Student: The target is 30S ribosomal protein S15 from Halobacteria.

Target sequence: MEERVVELAEAGHSPSEIGVKLRDEGVNGTPVPDVSLATGKKVTEILEEHDAEPELPEDLRNLMERAVRLREHMDENPGDHQNKRALQNSEAKIRRLVDYYRGDELDETFTYSYDAAVDLLE

Starting antibody Fv: VH: QVQLQQSGPEDVKPGASVKISCKASGYSFDIDDFLWNWVKQSPGKGLEWLAHIVFGEFALYNPSLKSRATLTVDKSSSTVYLELRSLTSEDSSVYYCARLYLGSSDVYVYYWGQGTTVTVSS VL: DIVMTQTPSSLPVSLGDQASISCRSSQSYRRRGVKPSLEWYLQKPGQSPKLLIYKVSNRASGVPDRFSGSGSGTDFTLKISRVEAEDLGIYYCFQLLRNLATFGAGTKLELK

Tutor: The structures and binding effects here are all computed, so they are plausible estimates rather than measurements.

Student: Numbering each chain sequentially, light Leu97 only grazes target Glu105. Would Leu97Asn be a predicted step backward?

Tutor: No, more like standing still. Asn97 makes a backbone hydrogen bond to Glu105, while light Arg31 loses its bond to the backbone of target Ala9. The two may offset each other, and the starting sequence remains the working design.

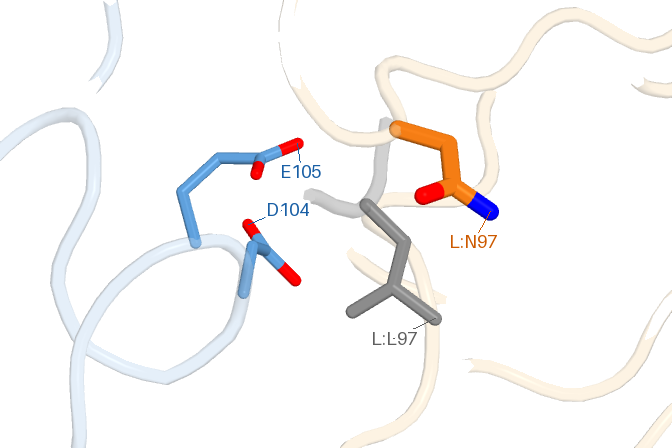
Light Leu97Asn near target Asp104 and Glu105, with the old side chain gray, the new one orange and target residues blue. The close-ups each come from a single predicted structure, whose polar contacts are dashed; the text counts only contacts that most of the models share.

Student: Heavy Ala59, in CDR-H2, hardly reaches target Asp59. Is Ala59Arg expected to enhance or reduce affinity?

Tutor: Neither, so alanine stays. Arginine could pair with an aspartate, but this one remains just as peripheral. Heavy Phe55 loses contact with target Leu97, and light Arg31 again loses its Ala9 bond.

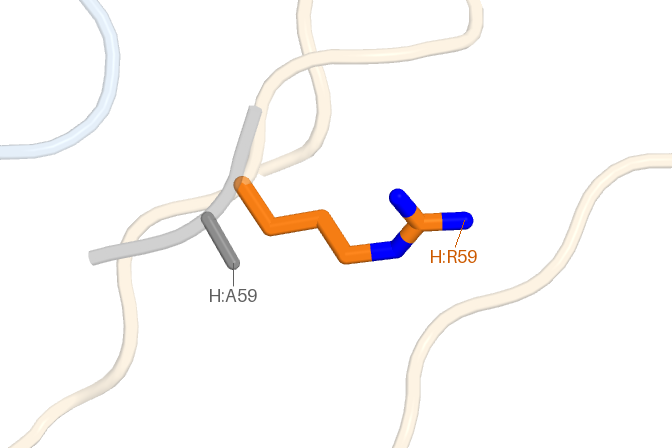
Heavy Ala59Arg, with no target residue close enough to draw.

Student: Heavy Val54 rests against target Asp59 and Leu97. Might the Val54Leu variant be expected to bind more poorly?

Tutor: Yes, poorer binding is expected, and valine stays. The complex cannot be modelled reliably, so there are no new contacts to interpret. Perhaps the space is too tight for anything larger than valine.

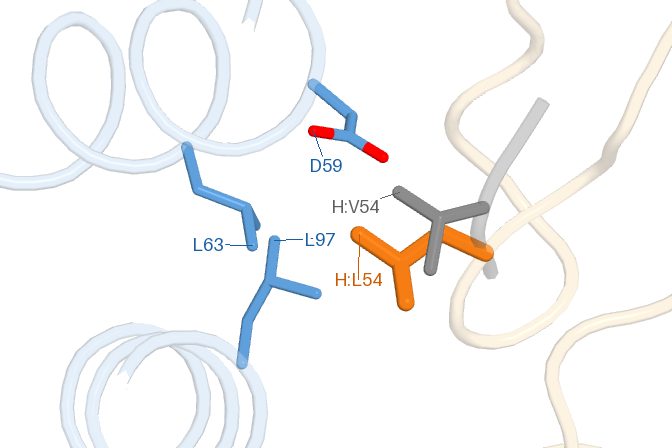
Heavy Val54Leu with target Asp59, Leu63 and Leu97.

Student: Next door, heavy Phe55 lies against target Leu63, Lys93, Arg96 and Leu97. Would Phe55Tyr be a setback in the predictions?

Tutor: No, it holds level, and phenylalanine stays. Tyrosine keeps the Leu63 and Lys93 contacts and hydrogen-bonds to the Lys93 backbone. Heavy His52 gains a bond to target Tyr101, while heavy Leu60 and light Arg31 lose their contacts with target Glu58 and Ala9, respectively. The site seems to tolerate a hydroxyl on the ring.

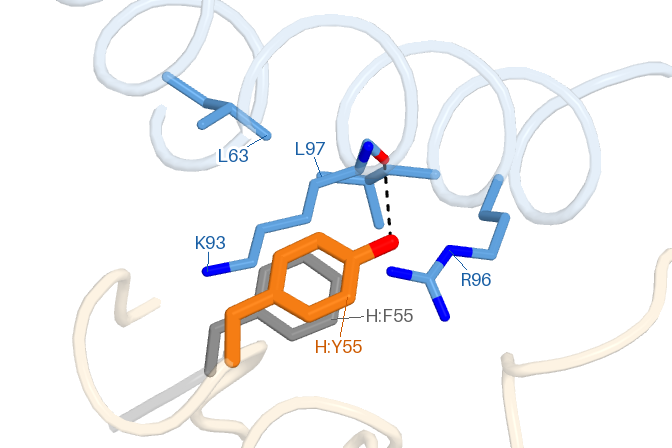
Heavy Phe55Tyr with target Leu63, Lys93, Arg96 and Leu97.

Student: Light Ser37, in CDR-L1, touches target Asp104 and hydrogen-bonds to it through both side chain and backbone. Should Ser37Thr raise or lower predicted affinity?

Tutor: Neither, and serine is retained. Threonine still leans on Asp104, but its hydrogen bonding shifts to a backbone-to-backbone link with target Gly103. One way of holding this loop appears about as good as the other.

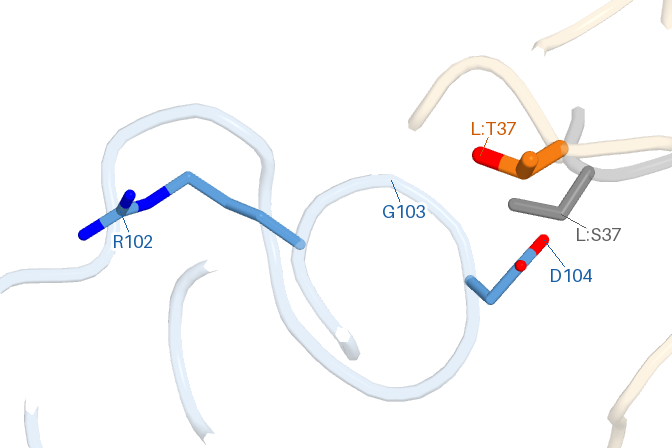
Light Ser37Thr with target Arg102, Gly103 and Asp104.

Student: Light Val56, in CDR-L2, has no consistent contact with the target. Might Val56Asp be expected to bind more poorly?

Tutor: No, it should bind better, and it joins the working design. Aspartate makes no lasting contact either, and light Arg31 loses its interactions with target Ala9 and Glu10. The contacts do not explain this gain.

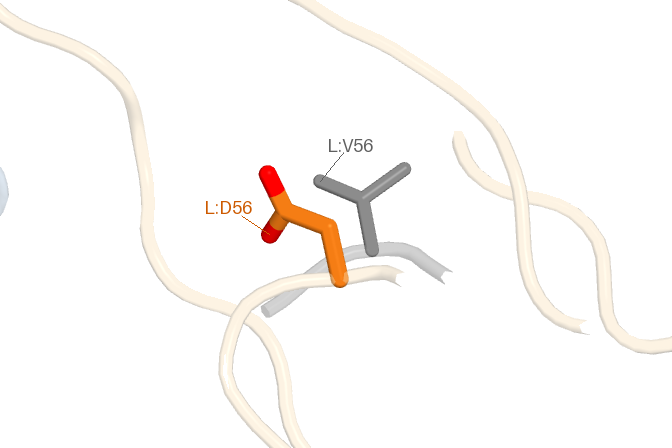
Light Val56Asp, with no target residue near enough to show.

Student: Light Arg32 just brushes target Glu10. Would Arg32Ser be a predicted step backward?

Tutor: No, binding is modelled as about the same, so arginine stays. Serine also only brushes Glu10. The positive charge probably contributes little in this pose, even with an acid nearby.

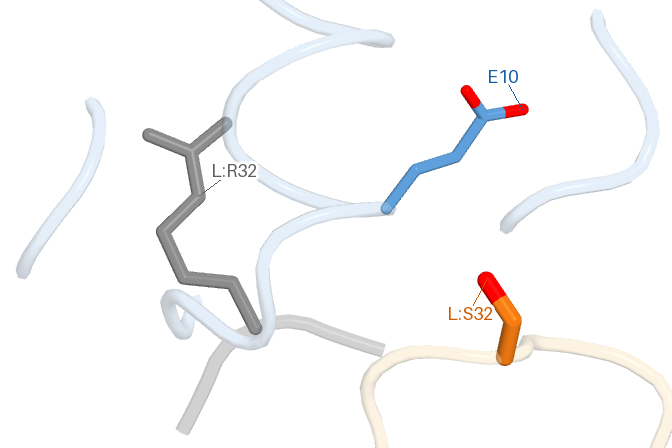
Light Arg32Ser near target Glu10, with the old binder overlaid on the new pose.

Student: Back to heavy Phe55, on target Leu63, Lys93, Arg96 and Leu97. Is Phe55Met expected to be affinity-enhancing or affinity-reducing?

Tutor: Strongly reducing, so it is dropped. No trustworthy binding pose emerges. Methionine is hydrophobic but flexible, and it may be unable to replace the broad, rigid face that phenylalanine and tyrosine share.

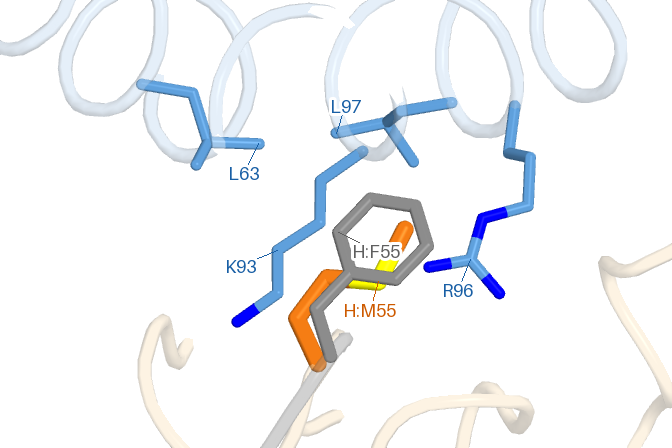
Heavy Phe55Met with target Leu63, Lys93, Arg96 and Leu97.

Student: In the working design, heavy Leu60 only skims target Glu58, Asp59 and Tyr101. Might Leu60Ile be expected to bind less well?

Tutor: No, better binding is predicted, and isoleucine is carried forward. It settles against target Pro57, Glu58 and Asp59, while heavy Asp32 gains contact with target Lys93. Isoleucine is the same size as leucine but branches nearer the backbone, which probably puts its bulk where this surface can meet it.

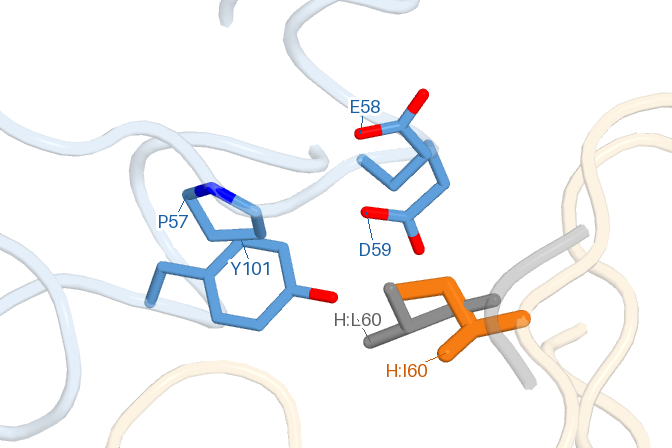
Heavy Leu60Ile with target Pro57, Glu58, Asp59 and Tyr101.

Student: Light Val34 sits against target Asp104, Glu105 and Leu106. Would Val34Pro set predicted binding back?

Tutor: No, it leaves things much as they are, and valine stays. Proline keeps the Glu105 and Leu106 contacts but gives up Asp104. Either compact, nonpolar side chain seems adequate here.

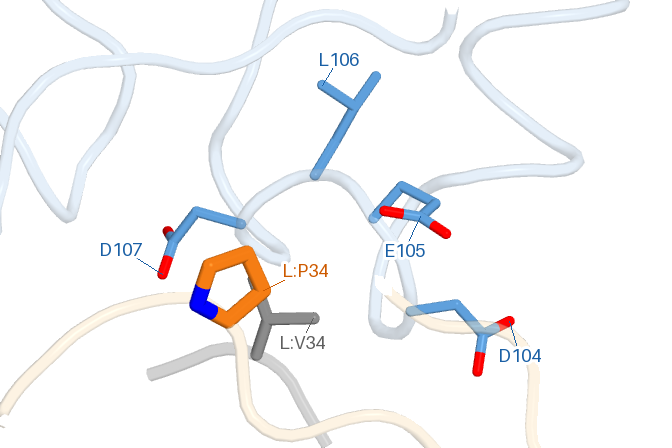
Light Val34Pro with target Asp104, Glu105, Leu106 and Asp107.

Student: Light Leu96, in CDR-L3, nestles against target Tyr100 and Tyr101. Is Leu96Lys expected to strengthen or weaken binding?

Tutor: It is expected to strengthen it, and it enters the working design. Lysine trades the tyrosine contacts for a salt bridge with target Glu105. Light Lys35 and Ser37 gain contacts with target Asp104, and light Lys55 bonds to the backbone of target Asp99. Light Val34 leaves Asp104, and light Asn99 leaves target Pro57 and Glu105. Placing a positive charge against this acidic loop likely outweighs the lost packing.

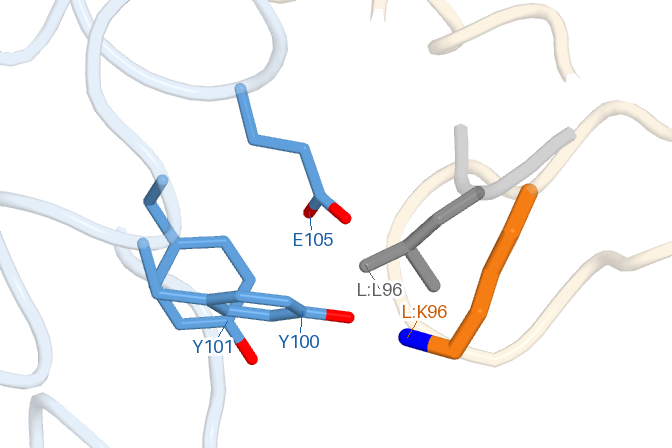
Light Leu96Lys with target Tyr100, Tyr101 and Glu105.

Student: Heavy Phe55 still covers target Leu63, Lys93, Arg96 and Leu97. Might the Phe55Leu variant be expected to bind more poorly?

Tutor: Yes, far poorer binding is expected, so phenylalanine stays. Leucine touches Lys93 and Arg96, with a backbone hydrogen bond to Lys93, but misses both target leucines. Heavy Glu57 picks up Leu63 and Lys93, while heavy Phe58 loses target Arg66 and light Lys55 loses its Asp99 bond. As with methionine, hydrophobicity without a ring appears insufficient.

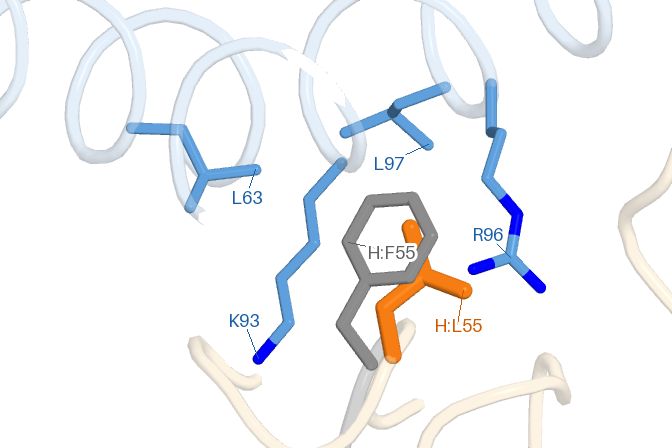
Heavy Phe55Leu with target Leu63, Lys93, Arg96 and Leu97.

Student: Heavy Leu102, in CDR-H3, contacts target Tyr100 and bonds through its backbone to target Arg96. Would Leu102Asp be a predicted step backward?

Tutor: No, it roughly breaks even, and leucine stays. The backbone bond survives, but the Tyr100 contact goes. Heavy Asp32 and Asp33 lose their salt bridges to target Lys93 and Arg96, and heavy Phe55 loses target Leu97. Heavy Phe34 now meets Arg96, Leu97 and Tyr100, which may compensate.

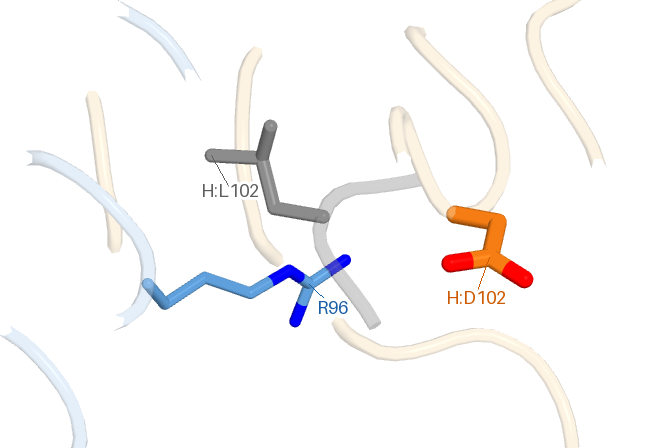
Heavy Leu102Asp near target Arg96, with the old binder overlaid on the new pose.

Student: Heavy Val54 remains against target Asp59 and Leu97. Is Val54Ile expected to enhance or reduce affinity?

Tutor: It is expected to reduce it sharply, so valine stays. Isoleucine touches the same residues, but heavy Phe55 loses target Arg96. That alone hardly explains so large a drop. Since leucine also fares worse, an extra carbon may crowd this spot.

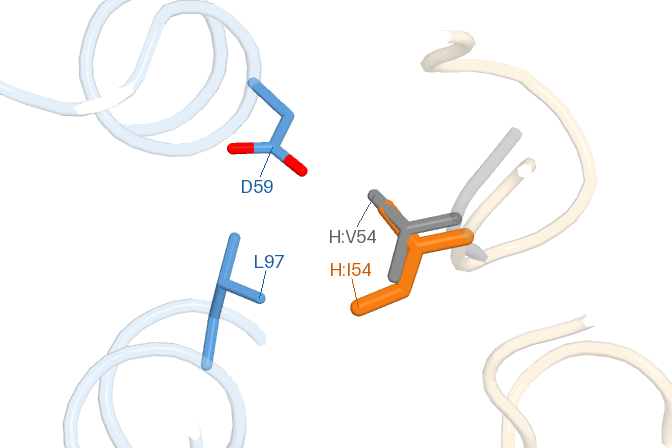
Heavy Val54Ile with target Asp59 and Leu97.

Student: What about Phe55Gln, replacing the heavy-chain ring on target Leu63, Lys93, Arg96 and Leu97? Might it be expected to bind more poorly?

Tutor: Yes, much weaker binding is predicted, and it is dropped. Glutamine reaches Leu63 and Lys93 but not Arg96 or Leu97. Tyrosine packs against that same pair without a penalty, so the missing aromatic ring is a likelier cause than those lost contacts.

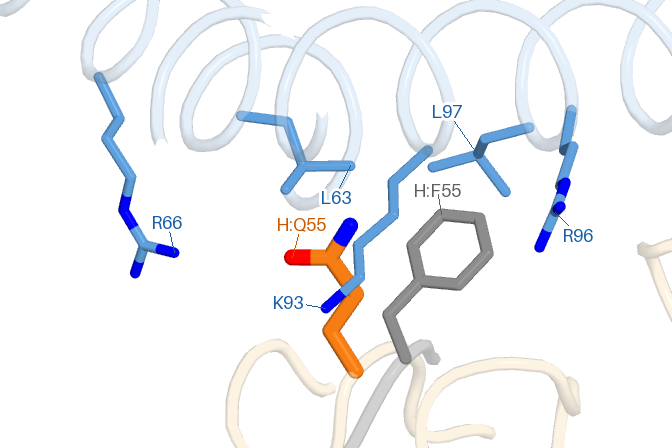
Heavy Phe55Gln with target Leu63, Arg66, Lys93, Arg96 and Leu97.

Student: Light Leu97 now rests against target Glu105. Would Leu97Phe be a step backward in the predictions?

Tutor: No, more like standing still, so leucine stays. Phenylalanine keeps the Glu105 contact, light Arg31 bonds to the backbone of target Ala52, and light Val34 gains contact with target Leu106. Given the similar result with asparagine, this position seems permissive.

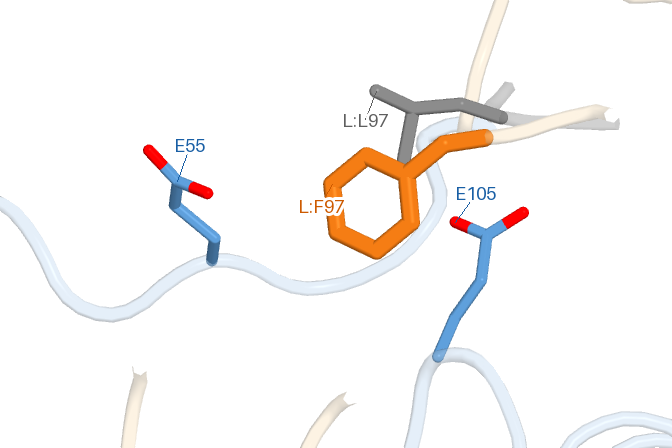
Light Leu97Phe with target Glu55 and Glu105.

Student: Which design comes out best overall?

Tutor: The one combining light Val56Asp, heavy Leu60Ile and light Leu96Lys. It is predicted to bind far better than the start, with moderate confidence in the modelled interface.

Final sequence: VH: QVQLQQSGPEDVKPGASVKISCKASGYSFDIDDFLWNWVKQSPGKGLEWLAHIVFGEFAIYNPSLKSRATLTVDKSSSTVYLELRSLTSEDSSVYYCARLYLGSSDVYVYYWGQGTTVTVSS VL: DIVMTQTPSSLPVSLGDQASISCRSSQSYRRRGVKPSLEWYLQKPGQSPKLLIYKDSNRASGVPDRFSGSGSGTDFTLKISRVEAEDLGIYYCFQKLRNLATFGAGTKLELK

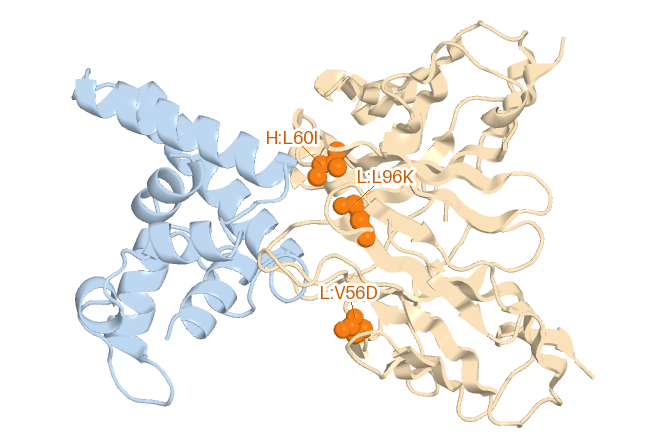
The whole final complex, with the target pale blue, the binder pale orange and side chains that differ from the start as orange spheres.

Student: So what does this target want from a binder?

Tutor: On the target's helices, the predictions favor a close fit from CDR-H2: an aromatic ring at heavy 55 over target Leu63, Lys93, Arg96 and Leu97, a compact valine at heavy 54, and isoleucine at heavy 60 against target Glu58 and Asp59. Around these, heavy Phe58 adds packing, heavy Leu35, Leu100 and Leu102 meet target Tyr100, and heavy Asp32, Asp33 and Glu57 pair with the target's basic residues. Of these supporting positions, only 102 is varied.

At the acidic loop containing target Asp104 and Glu105, the predictions favor positive charge and hydrogen bonds from the light chain, notably Lys96, joined by Lys35, Ser37 and Arg98. Aspartate at light 56 is also favored, for unclear reasons. Light 32, 34, 37 and 97 and heavy 59 and 102 tolerate the substitutions tried. The changes the predictions most clearly warn against are enlarging heavy Val54 and removing the aromatic ring at heavy 55.